The target was a bacterial sulfurtransferase of the TusA family.

Target sequence: MDVKEDHLLDARGLKCPMPSVKTALALEQLESGGIVKVIIDDPVSRNDLPQWVKGNGHHVLGIEEKDDCVEVYVKKGGG

Starting minibinder sequence: SQVAQMYEFLDLVDKLSPKDALQLARAQMRSIKRYKRELLAARGLSDHDVSAMREIMSIDVNDPNMRRKIKRILRPEIDEVDVIARAQ

All structures and all shifts in binding described here were computed, and none was checked by experiment.

## Mutant 1: positions 16 and 27

The binder edits Leu16 to Ile and Ala27 to Ser gave a mutant that ranked worse than the starting design, which remained the running best. Leu16, in the loop between the first two helices, had rested against target Val21 and Leu25, whereas isoleucine reached only Leu25. In helix 2, Ser27 still met target Pro17, but brought a hydroxyl to a nonpolar contact. Either change may have outweighed a new contact between binder Gln5 and target Lys15.

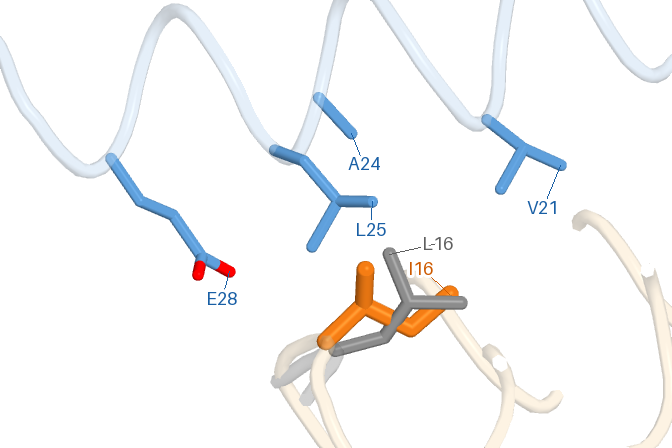
Leu16 to Ile, with the old binder side chain in gray, the new one in orange, and target Val21, Ala24, Leu25 and Glu28 in blue. In every panel, a dashed line is a polar contact in that particular model; the text goes by what most predictions agree on, which may be fewer bonds.

## Mutant 2: positions 5 and 28

With Gln5 to Met and Gln28 to Phe, computed binding went up, and both edits were carried forward. In helix 1, position 5 gave up a hydrogen bond to the backbone of target Lys15 but extended its packing from target Met18 to Leu14 and Lys15. In helix 2, Phe28 covered target Met18 as well as Pro17. The added nonpolar contact plausibly made up for binder Phe9 leaving target Met18, and binder Leu12 and Leu16 leaving target Val21.

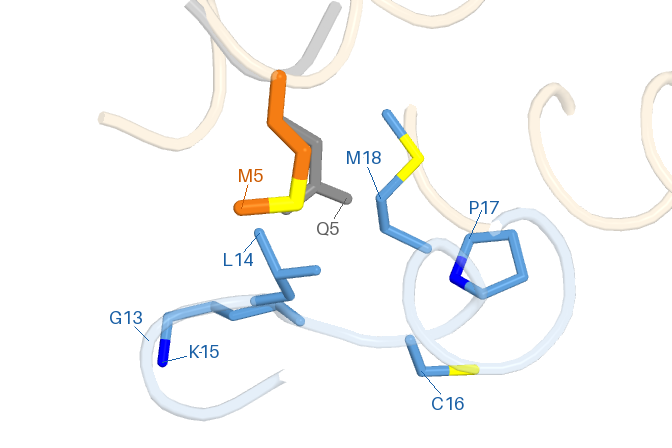
Gln5 to Met, beside the target stretch from Gly13 to Met18.

## Mutant 3: positions 8, 27 and 31

Glu8 to Pro, Ala27 to Pro and Ser31 to Thr together ranked far worse than mutant 2. No reliable complex was predicted. Previously, Glu8 had touched target Met18 and formed a salt bridge with target Lys22, Ala27 had met target Pro17, and Ser31 had hydrogen-bonded to the backbone of target Cys16. Proline lacks the amide hydrogen needed within a helix, so both binding helices may have been distorted.

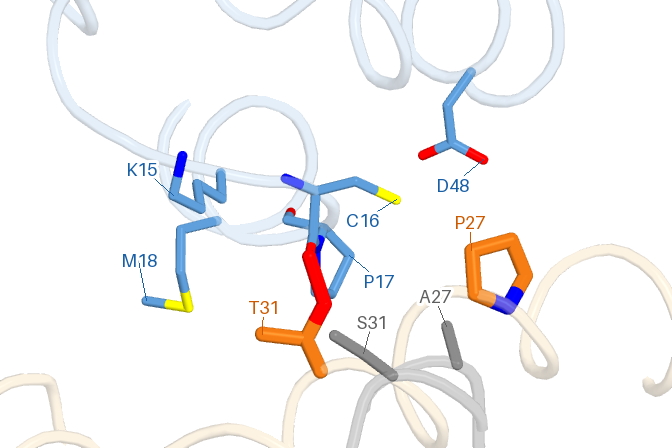
Ser31 to Thr and Ala27 to Pro, with target Lys15 through Met18 and Asp48.

## Mutant 4: positions 8, 9 and 23

Combining Glu8 to Leu, Phe9 to Gln and Gln23 to Tyr sent computed binding sharply down, and the binder could not be placed with confidence. Leucine could not keep the salt bridge to target Lys22, and glutamine was a polar substitute for the ring against target Val21. In helix 2, Gln23 had hydrogen-bonded to target Trp52 and Asn56. Any of the three replacements might have contributed.

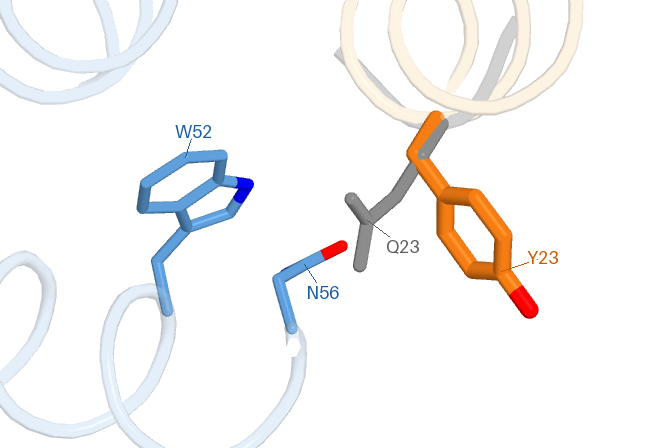
Gln23 to Tyr, overlaid on the earlier pose near target Trp52 and Asn56.

## Mutant 5: positions 5 and 12

The helix 1 edits Met5 to Leu and Leu12 to His ranked much worse than the running best. The binding geometry was uncertain, leaving only the old contacts as a guide. Branched leucine may have fitted target Leu14, Lys15 and Met18 less well than flexible methionine, and histidine offered a more polar partner for target Leu25.

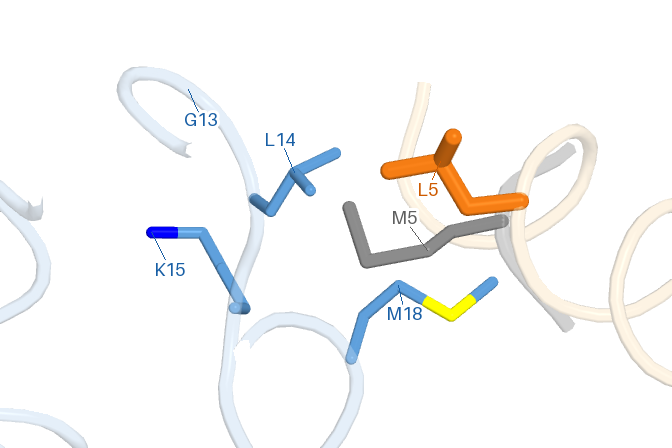
Met5 to Leu, superimposed on the earlier pose with target Gly13, Leu14, Lys15 and Met18.

## Mutant 6: positions 24 and 28

After Leu24 to Trp and Phe28 to Trp, both in helix 2, computed binding fell steeply. Trp24 kept leucine's contacts with target Ser20, Val21 and Trp52 and added Pro17 and Ala24, while Trp28 stayed on target Pro17 and Met18. Binder Gln23 lost both hydrogen bonds, and binder Asp20 left target Glu28 and bonded to Trp52. These contacts did not explain the fall, although two bulky indoles may have been hard to accommodate.

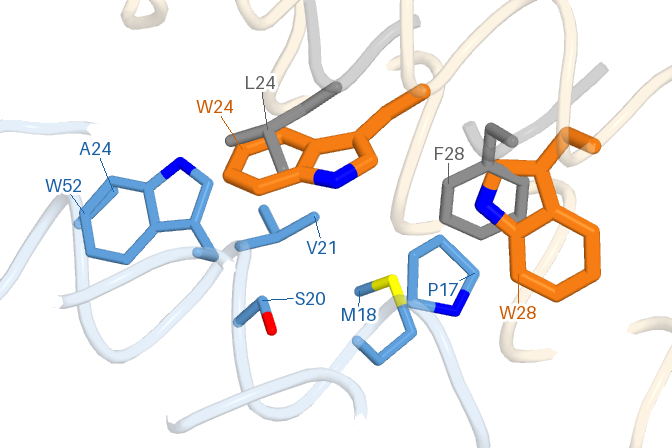
Leu24 to Trp and Phe28 to Trp, facing target Pro17, Met18, Ser20, Val21, Ala24 and Trp52.

## Mutant 7: positions 12 and 27

Leu12 to Met, paired with Ala27 to Ile, ranked far below mutant 2. Position 12 moved from target Leu25 to Met18 and Val21, and position 27 from target Pro17 to Trp52. Target Met18 also gained binder Phe9 as a partner and lost Phe28. The new side chains thus rearranged the packing, apparently into a poorer fit.

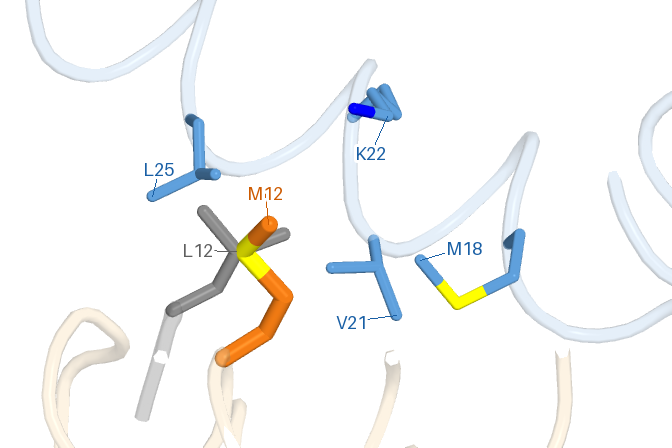
Leu12 to Met, among target Met18, Val21, Lys22 and Leu25.

## Mutant 8: positions 2, 16 and 27

The edits Gln2 to Lys, Leu16 to Ile and Ala27 to Lys greatly lowered computed binding and yielded no dependable complex. The original residues had contacted target Lys15, Leu25 and Pro17, respectively. A long, charged lysine may have been ill suited to alanine's place against the proline ring, though its effect was not isolated.

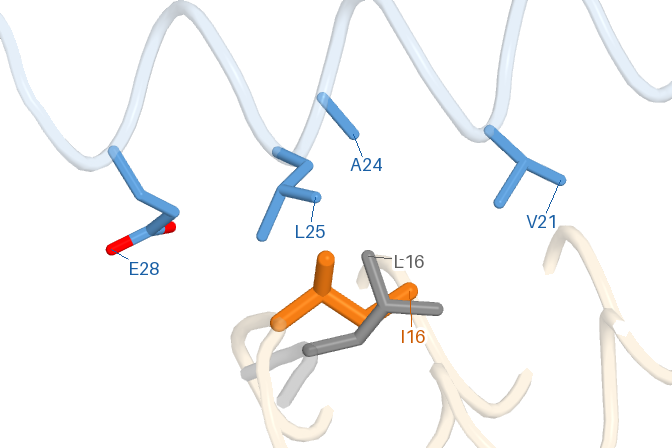
Leu16 to Ile, alongside target Val21, Ala24, Leu25 and Glu28.

## Mutant 9: positions 23 and 31

A mutant carrying Gln23 to Met and Ser31 to Met ranked far worse, with its position on the target unresolved. Methionine could not reproduce the hydrogen bonds from Gln23 to target Trp52 and Asn56, or from Ser31 to the backbone of target Cys16. Its length may also have been a liability so close to the target's main chain.

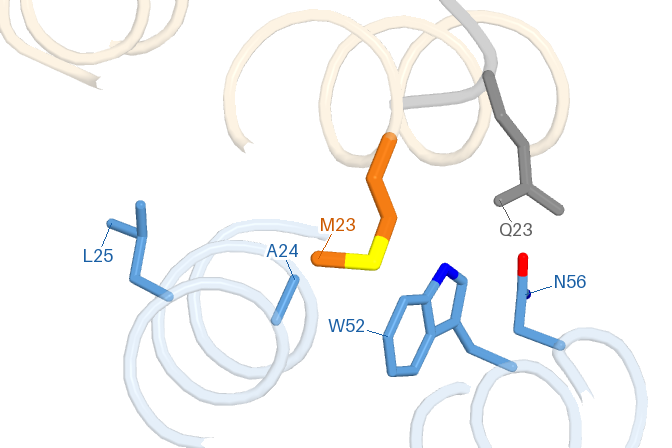
Gln23 to Met, placed on the earlier pose with target Ala24, Leu25, Trp52 and Asn56.

## Mutant 10: positions 15, 16 and 27

When Lys15 to Arg accompanied Leu16 to Ile and Ala27 to Ser, computed binding dropped markedly, and no trustworthy arrangement emerged. Binder Lys15, at the end of helix 1, had only grazed target Leu25. The other two edits repeated those of mutant 1, suggesting again that this pair suited target Leu25 and Pro17 less well than leucine and alanine did.

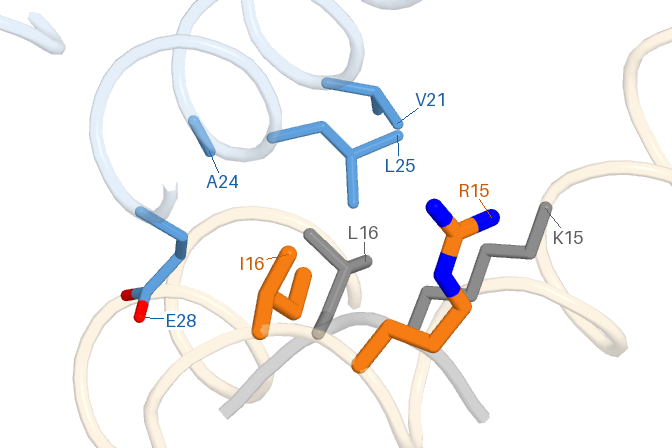
Leu16 to Ile and Lys15 to Arg, near target Val21, Ala24, Leu25 and Glu28.

## Mutant 11: positions 5, 9 and 20

Met5 to Leu, Phe9 to Ile and Asp20 to Glu produced a much worse ranking and no credible bound structure. The first two edits put branched side chains where methionine had spanned target Leu14, Lys15 and Met18 and a ring had met target Val21. The third, in helix 2, lengthened an acid already near target Glu28, possibly preserving a repulsion.

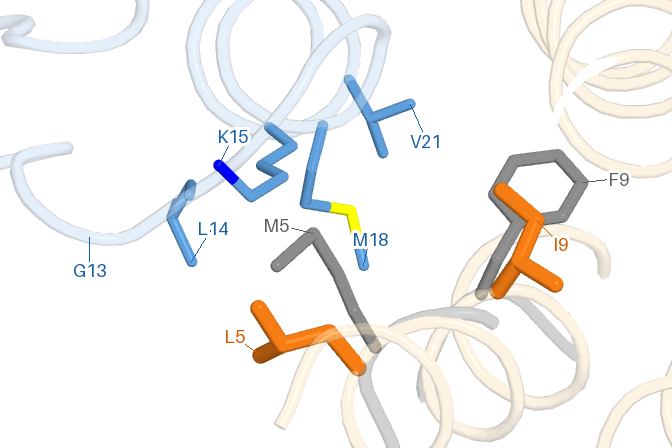
Met5 to Leu and Phe9 to Ile, overlaid on the earlier pose with target Leu14, Lys15, Met18 and Val21.

## Mutant 12: positions 20 and 24

With Asp20 to Asn and Leu24 to Ile, computed binding went down substantially. Asn20 turned the like-charge pairing with target Glu28 into a hydrogen bond, but Ile24 lost target Ser20 and Trp52, keeping only Val21. Binder Gln2 and Met5 also parted from target Lys15, and binder Glu8 from target Met18. The lost packing probably outweighed any electrostatic relief.

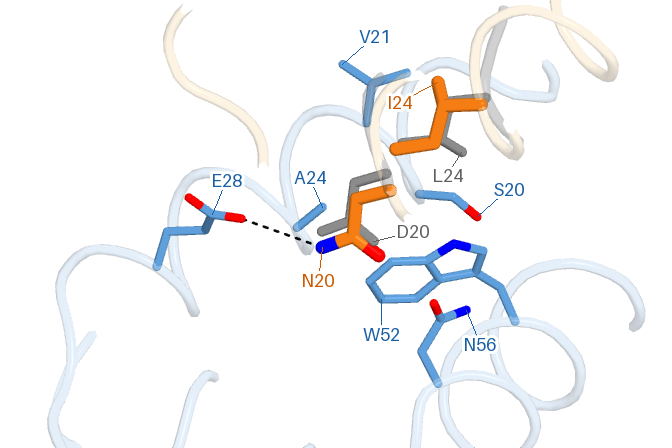
Leu24 to Ile and Asp20 to Asn, with target Ser20, Val21, Glu28 and Trp52.

## Mutant 13: positions 12, 15 and 28

The combination of Leu12 to Gln, Lys15 to Phe and Phe28 to Leu ranked far worse than mutant 2. Gln12 stayed against target Leu25, while position 15 exchanged a marginal contact with Leu25 for one with target Glu28. Leu28 only brushed target Pro17 and Met18. A polar amide on a hydrophobic patch, together with this looser packing, could have accounted for the result.

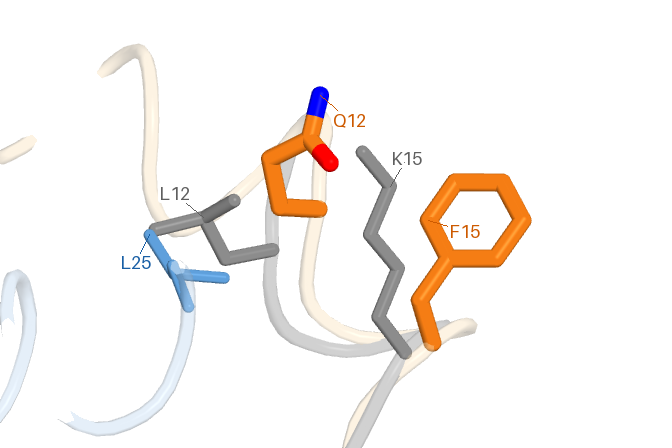
Leu12 to Gln and Lys15 to Phe near target Leu25, with the old binder superimposed on the new pose.

## Mutant 14: positions 16 and 28

Leu16 to Pro and Phe28 to Tyr caused a large decline in computed binding and left the docking in doubt. Proline removed the leucine that had met target Leu25 and may have reshaped the loop. Tyrosine added a hydroxyl to a ring that had faced nonpolar target Pro17 and Met18, where it might have lacked a partner.

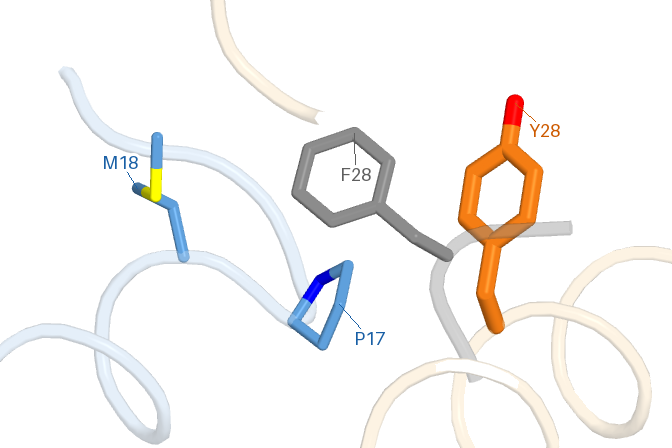
Phe28 to Tyr, set on the earlier pose beside target Pro17 and Met18.

## Mutant 15: positions 2, 9 and 16

Introducing Gln2 to Asp, Phe9 to Pro and Leu16 to Ile made the ranking far worse, so mutant 2 remained the running best. No convincing complex was obtained. Aspartate could in principle have paired with target Lys15, but proline removed the ring against target Val21 and probably disrupted helix 1.

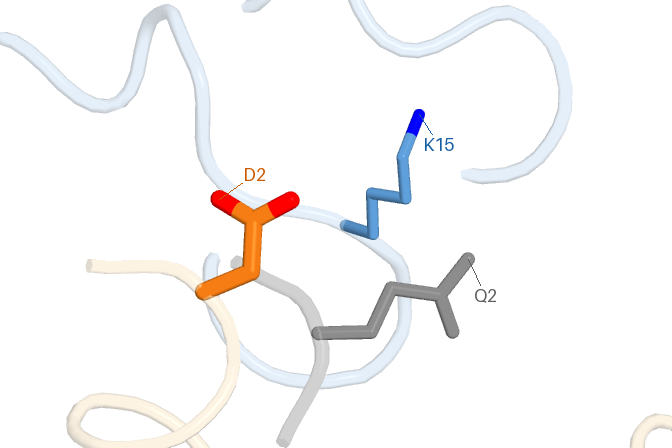
Gln2 to Asp, overlaid on the earlier pose next to target Lys15.

## Mutant 16: positions 24 and 28

A mutant carrying Leu24 to Phe and Phe28 to Leu ranked better and became the running best. Phe24 retained target Ser20, Val21 and Trp52 and also reached Pro17 and Ala24. Leu28 kept only target Pro17, while binder Phe9 regained target Met18. Binder Asp20 moved away from target Glu28, and binder Gln23 lost its hydrogen bonds. Since Trp24 had touched the same residues in mutant 6, the difference may have lain in the combined bulk at these positions, one helical turn apart.

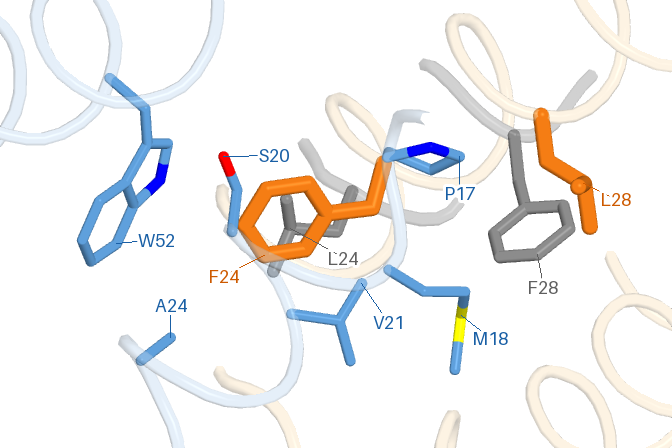
Leu24 to Phe and Phe28 to Leu, facing target Pro17, Met18, Ser20, Val21, Ala24 and Trp52.

## Mutant 17: positions 5, 15 and 28

Met5 to Gln, Lys15 to Ser and Leu28 to Met raised computed binding above that of mutant 16, and all three were kept. The restored Gln5 stopped packing against target Lys15 and Met18, but stayed on Leu14 and hydrogen-bonded to the target backbone at Gly13 and Lys15. Flexible Met28 reached both target Pro17 and Met18. Ser15, like the lysine, scarcely met target Leu25 and Glu28, so the other two edits seemed the likelier contributors.

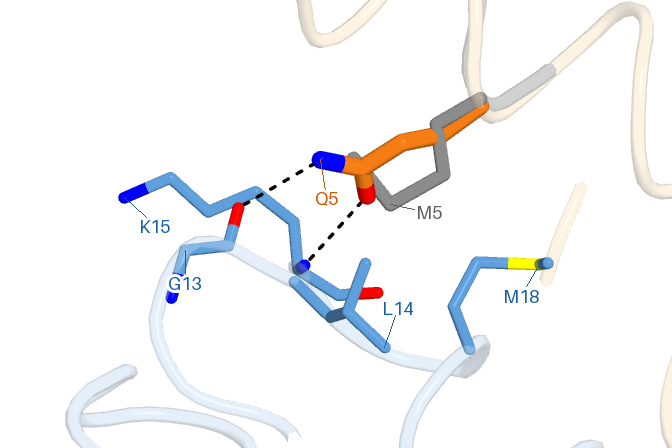
Met5 to Gln, with target Gly13, Leu14, Lys15 and Met18.

## Mutant 18: positions 2 and 19

Gln2 to Arg and Lys19 to Arg left computed binding essentially unchanged, and neither was retained. Arg2 lay against target Lys15 as glutamine had, and position 19, in helix 2, still only skimmed target Gly55 and Asn56. Both sites appeared peripheral enough to accept arginine.

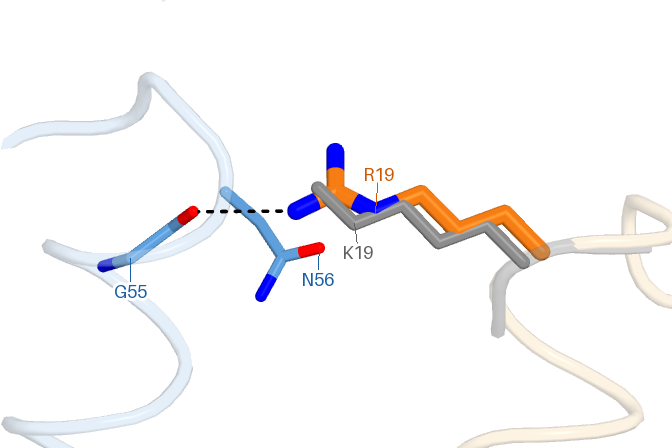
Lys19 to Arg, near target Gly55 and Asn56.

## The resulting design and the target's preferences

Mutant 17 was the best design overall and ranked far better than the start. Its net edits were Lys15 to Ser, Leu24 to Phe and Gln28 to Met, and its interface was predicted with confidence.

Final sequence: SQVAQMYEFLDLVDSLSPKDALQFARAMMRSIKRYKRELLAARGLSDHDVSAMREIMSIDVNDPNMRRKIKRILRPEIDEVDVIARAQ

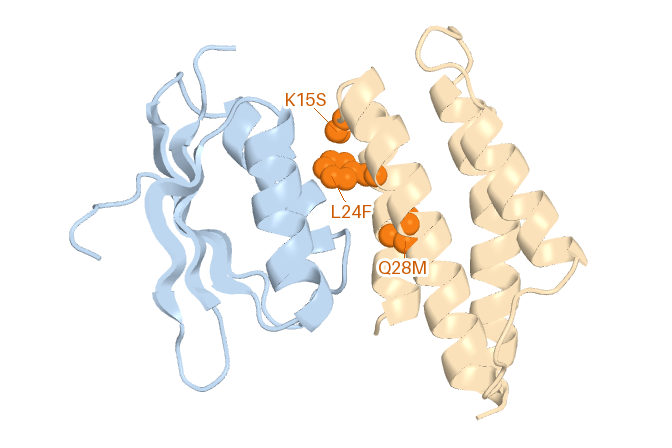
The final complex, with the target in pale blue, the binder in pale orange, and side chains that differ from the start as orange spheres.

The predictions favored a binder that covered the target's nonpolar Pro17, Met18, Val21, Leu25 and Trp52 with suitably sized side chains. On binder helix 2, this meant a phenyl ring at position 24, a small alanine at 27 and a flexible hydrophobic residue at 28. Binder Phe9 covered target Met18 and Val21, and binder Leu12 and Leu16 covered target Leu25. Polar links flanked this surface: binder Gln5 and Ser31 bonded to the backbone of the target loop, and binder Glu8 paired with target Lys22. Methionine was also accommodated at position 5, and the hydrogen bonds of binder Gln23 appeared dispensable.

The predictions disfavored binders with prolines in the binding helices or their connecting loop, polar residues at 9 or 12, isoleucine at 16, anything larger than alanine at 27, or tryptophan at both 24 and 28. Because every mutant combined edits, each preference remained an inference, but together they pointed to well-fitted hydrophobic packing, edged by hydrogen bonds to the target backbone.